Substitutions in a nanobody directed at a Photorhabdus adhesin

The starting design is a 113-residue nanobody that sits across the strands and adjoining loops of a Photorhabdus adhesin, using all three CDR loops and part of its framework. Structures and binding effects here are inferred by computation, not observed. Numbering is sequential along each chain, not by an antibody scheme.

Target sequence: MDISIESSALTLETDGQLLDNQQGRILSEGATTVTSGQLDNTAGRLQSGGDMTVDTRGHWLANPRNTNPKGGQLLSGGHLTLRTGDINNTGGMIAADGKTTLTSTALNNTQGLDRLNGDTGAWAA

Starting nanobody: DVQLQASGGGSVQAGGSLRLSCVASQNVSDFPILGWYRQVPGSQRERVALIINDLPKYAGSVEGRFTISRDNAKNSIYLQMNNLKPEDSAVYYCRAIARGVYWGQGTQVTVSS

The predicted pose of the binder on its target:
Amino acid sequence: MDISIESSALTLETDGQLLDNQQGRILSEGATTVTSGQLDNTAGRLQSGGDMTVDTRGHWLANPRNTNPKGGQLLSGGHLTLRTGDINNTGGMIAADGKTTLTSTALNNTQGLDRLNGDTGAWAA
Amino acid sequence: DVQLQASGGGSVQAGGSLRLSCVASQNVSDFPILGWYRQVPGSQRERVALIINDLPKYAGSVEGRFTISRDNAKNSIYLQMNNLKPEDSAVYYCRAIARGVYWGQGTQVTVSS
Repeated sequence: MDISIESSALTLETDGQLLDNQQGRILSEGATTVTSGQLDNTAGRLQSGGDMTVDTRGHWLANPRNTNPKGGQLLSGGHLTLRTGDINNTGGMIAADGKTTLTSTALNNTQGLDRLNGDTGAWAA
Repeated sequence: DVQLQASGGGSVQAGGSLRLSCVASQNVSDFPILGWYRQVPGSQRERVALIINDLPKYAGSVEGRFTISRDNAKNSIYLQMNNLKPEDSAVYYCRAIARGVYWGQGTQVTVSS
């Protein structure tokens, strides 16, 4: 899905289904809340000007590079809270201006090209 | 690694203006998050303004008075500060986020009544 949204705040719920933002853009000037099943942000841009919360309900989050030079971008202008299953961030960018809290089952951050800003939450086994 | 050099601070009377500059050692277009923070002694640094790719955001206390901008050709980010108030007095730090979090050394802004 290729979405370009300009709003002061965004709430996006897929009722437990795949959120497909491959090579897409989901942009908010304010806070963003995403509740989904699997979240595929491969080479996509998911960005908020304010706090961002993403809950994939235990399903995977993909934020890797493919053909896009910048890879997946998951960016928050405030705090970033991710509650997910496995995260694939190979060649991707997950960053926040504020605190980052991750609760996930595993994180693949191959390439060492990505940086998380702020506190990293506990890894759930 | 990335070096950030902040400048442009100084003393000004309330109602005045200053423009802060921050020059990066690498291309600023490669940083998804760029910003300005400020700190008074004894307090934590507080966010003043930031740019997320092309989207600027401001603290409520400075909105309408301050403008953050980026000049990729000069490898710089700027903070134009208008209608300055005594409560704006602080050390101002530029910040860049990419593979790491990088801070400038700070520049002092002093606003007198």

CDR1 rests on target Leu75, Met93 and Ala95 to Asp97, while CDR2 lies against target Glu29, Arg45, Gln47 and Gly77. The binder's framework Tyr37 and Arg47, with CDR3 Arg95, meet target Asp97.

The first mutant changes binder Ile33 to Leu, Ile52 to Arg and Arg99 to Gly. Ile33 lies on target Ala95, Ala96 and Asp97, Ile52 on Gln47, Gly49, Leu75 and Gly77, and Arg99 grazes Leu113 and Arg115. The predicted outcome for binding is a large decline. No reliable pose emerges. Arginine may suit the partly nonpolar patch around target Leu75 poorly, but its effect is not isolated.

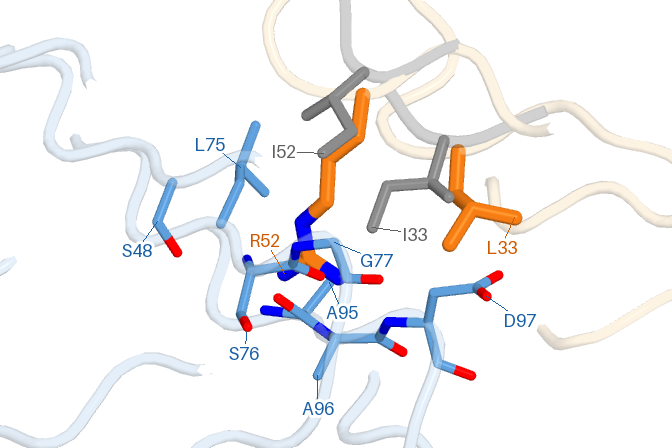
Ile52 to Arg and Ile33 to Leu, overlaid on the earlier pose near target Leu75 and Asp97, with old side chains gray, new ones orange and target residues blue. Only one of the repeated predictions is pictured each time, with dashes for its possible hydrogen bonds; the discussion ignores those that don't recur across predictions.

Binder Pro32, in CDR1, contacts target Leu75 and Met93. When Pro32 to Lys is introduced, modelled binding is weakened. Lysine touches the same residues, so the contacts leave this unexplained; a flexible, charged chain may suit these hydrophobic neighbors less than a rigid ring does.

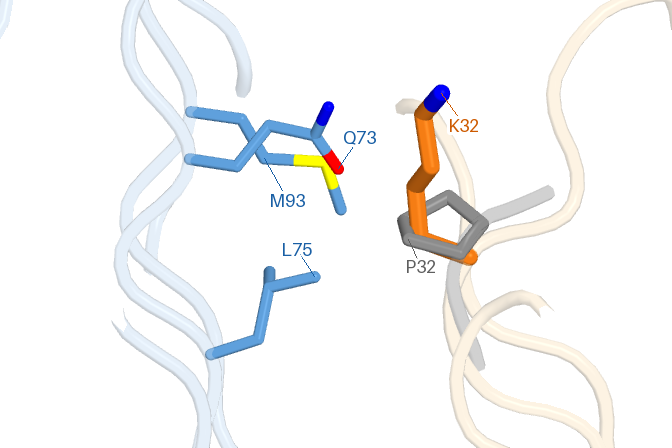
Pro32 to Lys beside target Gln73, Leu75 and Met93.

The next mutant takes binder Pro32 to Leu, Ile52 to His and Val101 to Tyr. The first two flank target Leu75, and Val101 brushes Asn117. Adding these substitutions should make binding much weaker. The complex cannot be modelled with confidence, and disturbing both sides of the Leu75 patch is one possible cause.

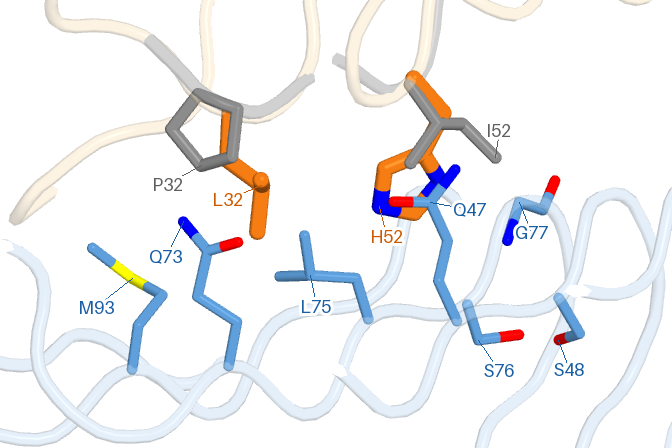
Ile52 to His and Pro32 to Leu, overlaid on the earlier pose near target Gln47, Leu75 and Met93.

Binder Leu50 to Arg, Ile52 to Ser and Arg95 to Thr come together. Leu50 covers target Gly77 and Asp97, Ile52 meets Leu75, and Arg95 forms a salt bridge with Asp97. One would expect this mutant to bind far more weakly than the running best. It has no dependable pose, plausibly because nonpolar packing and a charge pair are removed at once.

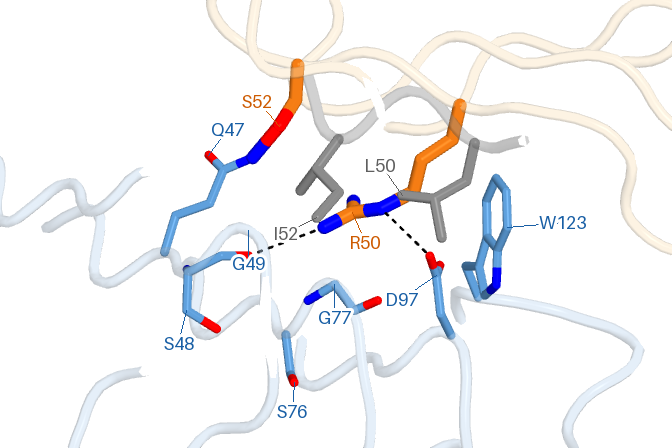
Ile52 to Ser and Leu50 to Arg near target Gln47, Gly77 and Asp97.

Another mutant changes binder Ile33 to Val, Ile52 to Val and Arg95 to Leu, residues that contact target Ala95, Leu75 and Asp97, respectively. The computed outcome for binding is a steep decline. Placement is again uncertain. Valine reaches less far than isoleucine and leucine cannot pair with aspartate, so either may contribute.

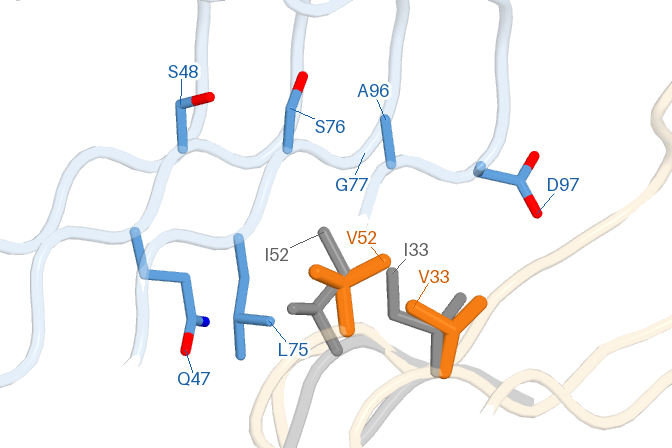
Ile52 to Val and Ile33 to Val, overlaid on the earlier pose near target Leu75, Ala96 and Asp97.

Binder Pro56, in CDR2, has no lasting contact with the target. When Pro56 to Lys is introduced, predicted binding is improved, and the substitution is kept. Lys56 also stays clear, but binder Arg99 gains packing on target Gly112 and a backbone hydrogen bond with Asp114. The effect appears indirect, perhaps through altered loop geometry.

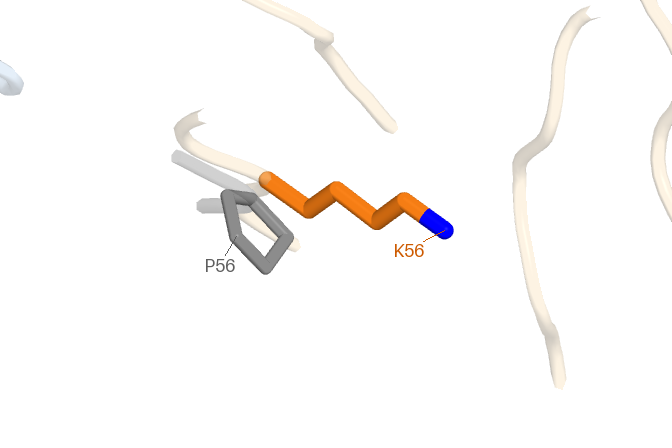
Pro56 to Lys, with no target residue near enough to draw.

Binder Leu55 to Ile, Lys57 to Tyr and Ala98 to Val follow. Leu55 rests on target Glu29, Lys57 hydrogen-bonds to its backbone, and Ala98 meets Met93. Adding these substitutions should make binding weaker. Tyr57 lies on target Glu29, Ser48 and Gly49 and hydrogen-bonds to Gln47, but Ile55 and Val98 make only glancing contact. The pose shifts and binder Pro32 leaves target Leu75, suggesting that the new contacts cost established ones.

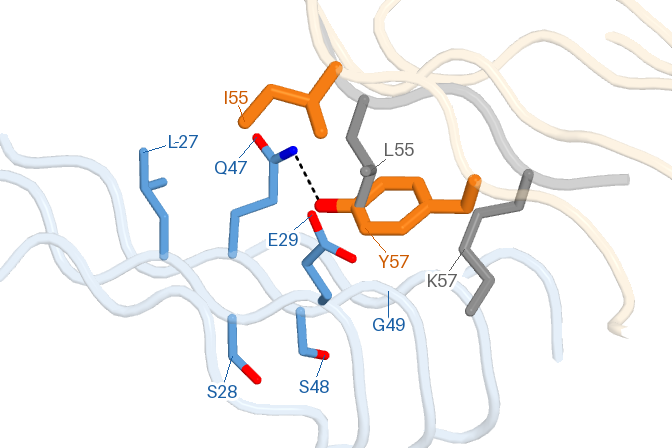
Lys57 to Tyr and Leu55 to Ile near target Glu29, Gln47 and Gly49.

The next mutant has binder Ile33 to Met, Ile52 to Leu and Asp54 to Glu. Ile33 contacts target Ala95 and Ala96, Ile52 contacts Gln47, Leu75 and Gly77, and Asp54 has no steady partner. One would expect tighter binding than with the running best, and all three are carried forward. Met33 extends to target Asp97, Leu52 retains Gln47 and Leu75, and Glu54 forms a salt bridge with Arg45. Glutamate's extra reach may outweigh the loss of binder Arg99's recent contacts, though no substitution is isolated here.

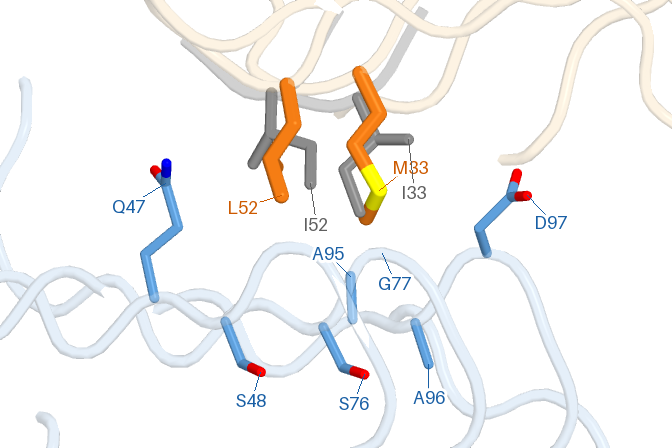
Ile52 to Leu and Ile33 to Met near target Gln47, Ala95 and Asp97.

A further mutant changes binder Lys57 to Arg, Ile97 to Phe and Gly100 to Arg. Lys57 bonds to the target's Glu29 backbone, Ile97 skims Ala95 to Asp97, and Gly100 makes no regular contact. The predicted outcome for binding is a decline. Arg57 bonds to the target's Gly49 backbone instead, Phe97 rests on Ala95, and Arg100 on Asp114. Binder Arg95 loses its hydrogen bond to the target's Asp97 backbone, which may offset the added packing.

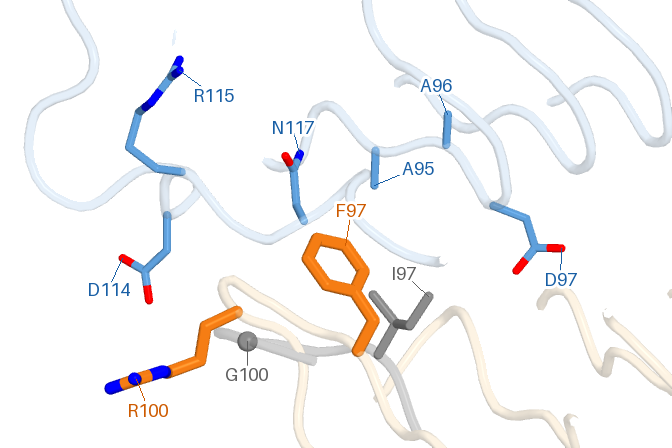
Ile97 to Phe and Gly100 to Arg near target Ala95, Asp97 and Asp114.

Binder Arg95 holds target Asp97 through a salt bridge and a backbone hydrogen bond. When Arg95 to Ser is introduced alone, computed binding is weakened. Both interactions vanish, presumably because serine is short and uncharged.

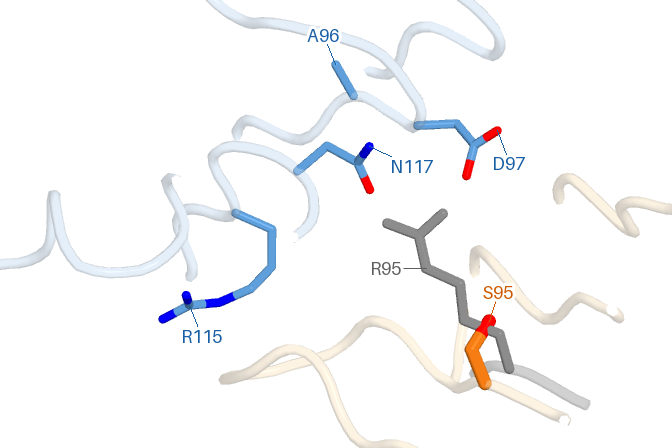
Arg95 to Ser near target Ala96, Asp97 and Asn117.

Binder Asp30 to Gln, Leu52 to Met and Ala98 to Leu are combined. Asp30 currently pairs with target Lys70, Leu52 contacts Gln47 and Leu75, and Ala98 lightly touches Met93 and Leu113. Adding these substitutions should make binding weaker. Met52 spreads onto target Ser76 and Gly77 and Leu98 lies against Met93, but neutral Gln30 loses the salt bridge. Broader packing apparently does not compensate.

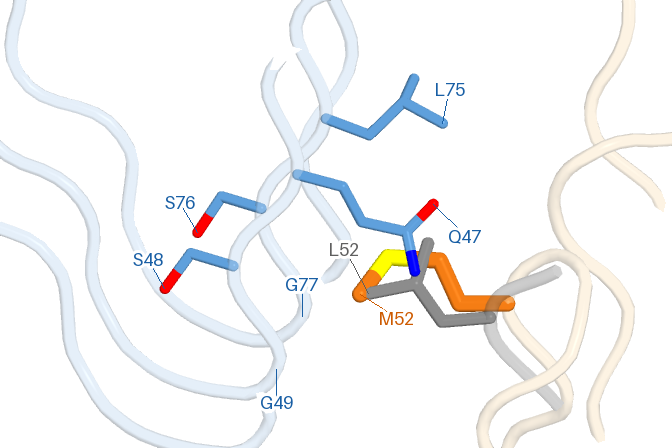
Leu52 to Met near target Gln47, Leu75, Ser76 and Gly77.

The next mutant carries binder Leu55 to Lys, Ile97 to Tyr and Ala98 to Ile. Leu55 rests on target Glu29, while Ile97 and Ala98 graze Ala95 and Met93, respectively. One would expect it to bind much more weakly than the running best. Lys55 gains a salt bridge with target Glu29 and Tyr97 a hydrogen bond to the Ile94 backbone, yet the pose shifts. The larger CDR3 side chains may displace the binder.

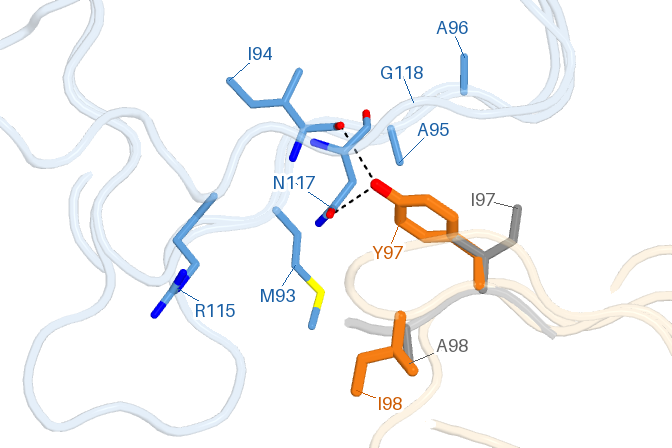
Ile97 to Tyr and Ala98 to Ile near target Met93, Ile94 and Ala95.

Three changes are made to the binder: Val28 to Ile, Arg99 to Tyr and Val101 to Ser. Neither valine contacts the target steadily, and Arg99 brushes target Met93, Leu113 and Asp114. The modelled outcome for binding is an improvement, and all three are retained. Tyr99 lies on target Gly92 and Met93 and hydrogen-bonds to the Gly91 backbone, while binder Ala98 settles onto Met93. Glycines leave backbone exposed for a flat ring with a hydroxyl, making tyrosine a plausible but unproven cause. Ile28 stays clear, and Ser101 only skims target Arg115.

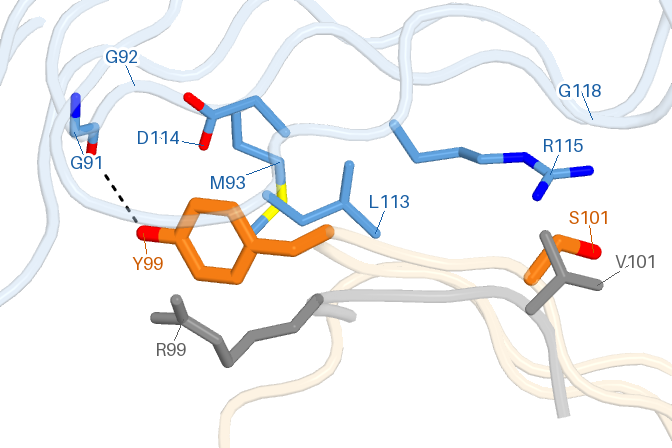
Arg99 to Tyr and Val101 to Ser near target Gly91, Gly92, Met93 and Arg115.

Binder Glu54 pairs with target Arg45. When Glu54 to Tyr is introduced into the running best, predicted binding is weakened. Tyr54 finds no partner, and binder Asn53 and Ala98 lose packing on target Arg45 and Met93. With aspartate also failing to pair here, both charge and reach seem to matter.

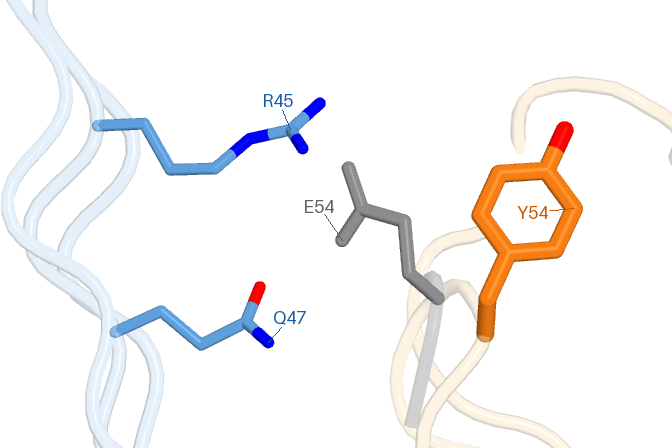
Glu54 to Tyr near target Arg45 and Gln47.

Binder Leu55 to His, Ile97 to Met and Tyr99 to Trp replace residues lying on target Glu29, Asp97 and Gly91 to Met93, respectively. Adding them should make binding far weaker. His55 keeps its contact, but Met97 loosens, and Trp99 trades target Gly92 and Met93 for Lys70 while still bonding to Gly91. Binder Arg95 loses its backbone hydrogen bond and Ala98 its packing, suggesting that CDR3 seats less well.

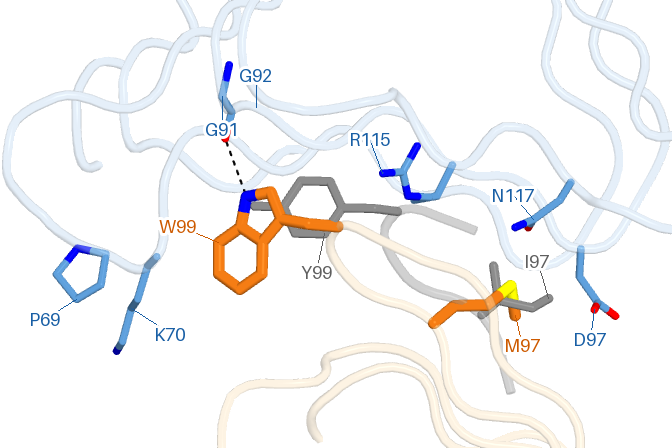
Tyr99 to Trp and Ile97 to Met near target Lys70, Gly91 and Asp97.

Binder Arg95 to Lys alters the residue that grips both the side chain and backbone of target Asp97. One would expect this mutant to bind about as tightly as the running best, which stays unchanged. Lysine keeps the salt bridge without the backbone hydrogen bond, implying that a long, positive side chain is the main requirement.

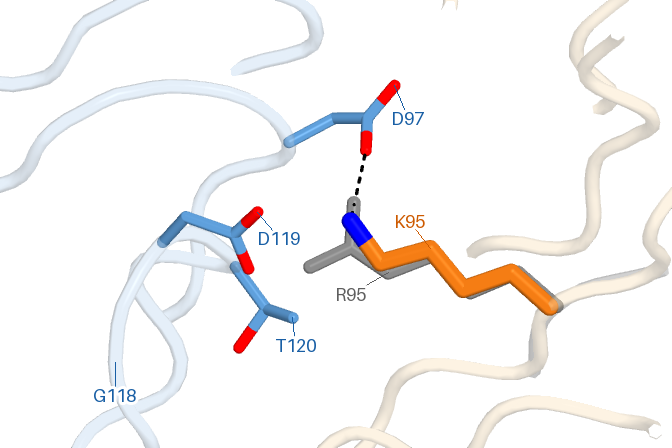
Arg95 to Lys near target Asp97, Gly118 and Asp119.

A mutant changes binder Asp30 to Tyr, Asn53 to Glu and Tyr99 to Leu. Asp30 now has no steady partner, Asn53 touches target Arg45 and hydrogen-bonds to Gln47, and Tyr99 covers Gly91 to Met93. The predicted outcome for binding is a large decline. The pose moves, Glu53 engages target Lys70 and Gln73, and Tyr30 and Leu99 make only faint contact. Losing anchors in both CDR2 and CDR3 may explain the drop.

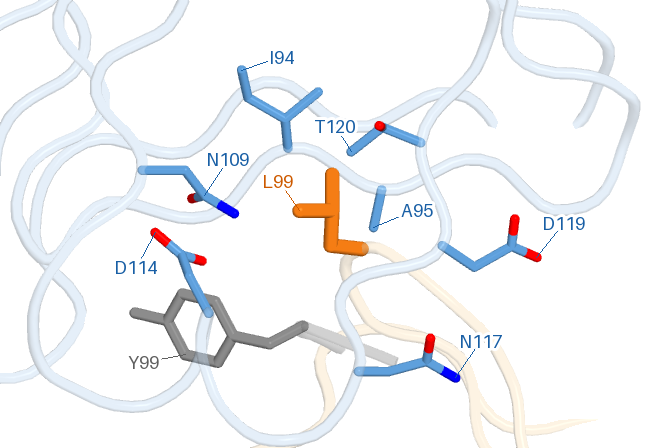
Tyr99 to Leu, with the earlier binder overlaid on the new pose, near target Ile94, Asn109 and Asp114.

The best design overall carries Val28 to Ile, Ile33 to Met, Ile52 to Leu, Asp54 to Glu, Pro56 to Lys, Arg99 to Tyr and Val101 to Ser. It has a confidently modelled interface and is predicted to bind far better than the start.

Final nanobody: DVQLQASGGGSVQAGGSLRLSCVASQNISDFPMLGWYRQVPGSQRERVALILNELKKYAGSVEGRFTISRDNAKNSIYLQMNNLKPEDSAVYYCRAIAYGSYWGQGTQVTVSS

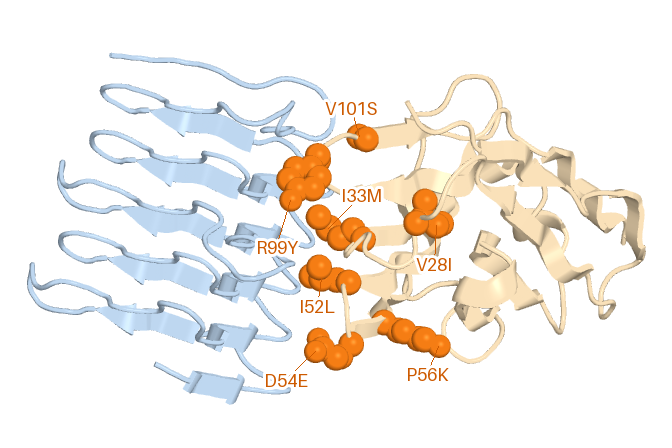
The final complex, with the target pale blue, the binder pale orange and side chains that differ from the start as orange spheres.

The predictions favor complementary charges on long side chains: Arg or Lys at binder position 95 for target Asp97, alongside binder Tyr37 and Arg47, and Glu at 54 for target Arg45. They also prefer Pro to Lys at 32, against target Leu75 and Met93, and Lys to Pro at 56, outside the interface. On less direct evidence, they favor Met33 over the target's alanines, Leu50 and Leu52 around its Gly77 and Leu75, and Tyr99 on its Gly91 to Met93. Binder Asn53, Leu55 and Lys57 complete the contact with target Gln47 and Glu29.

The predictions argue against neutral residues at binder positions 54 and 95. Polar or shorter residues at 52 and bulkier ones at 97 and 98 also fare poorly, though only ever in combinations. New contacts that come with a shifted pose are not predicted to help.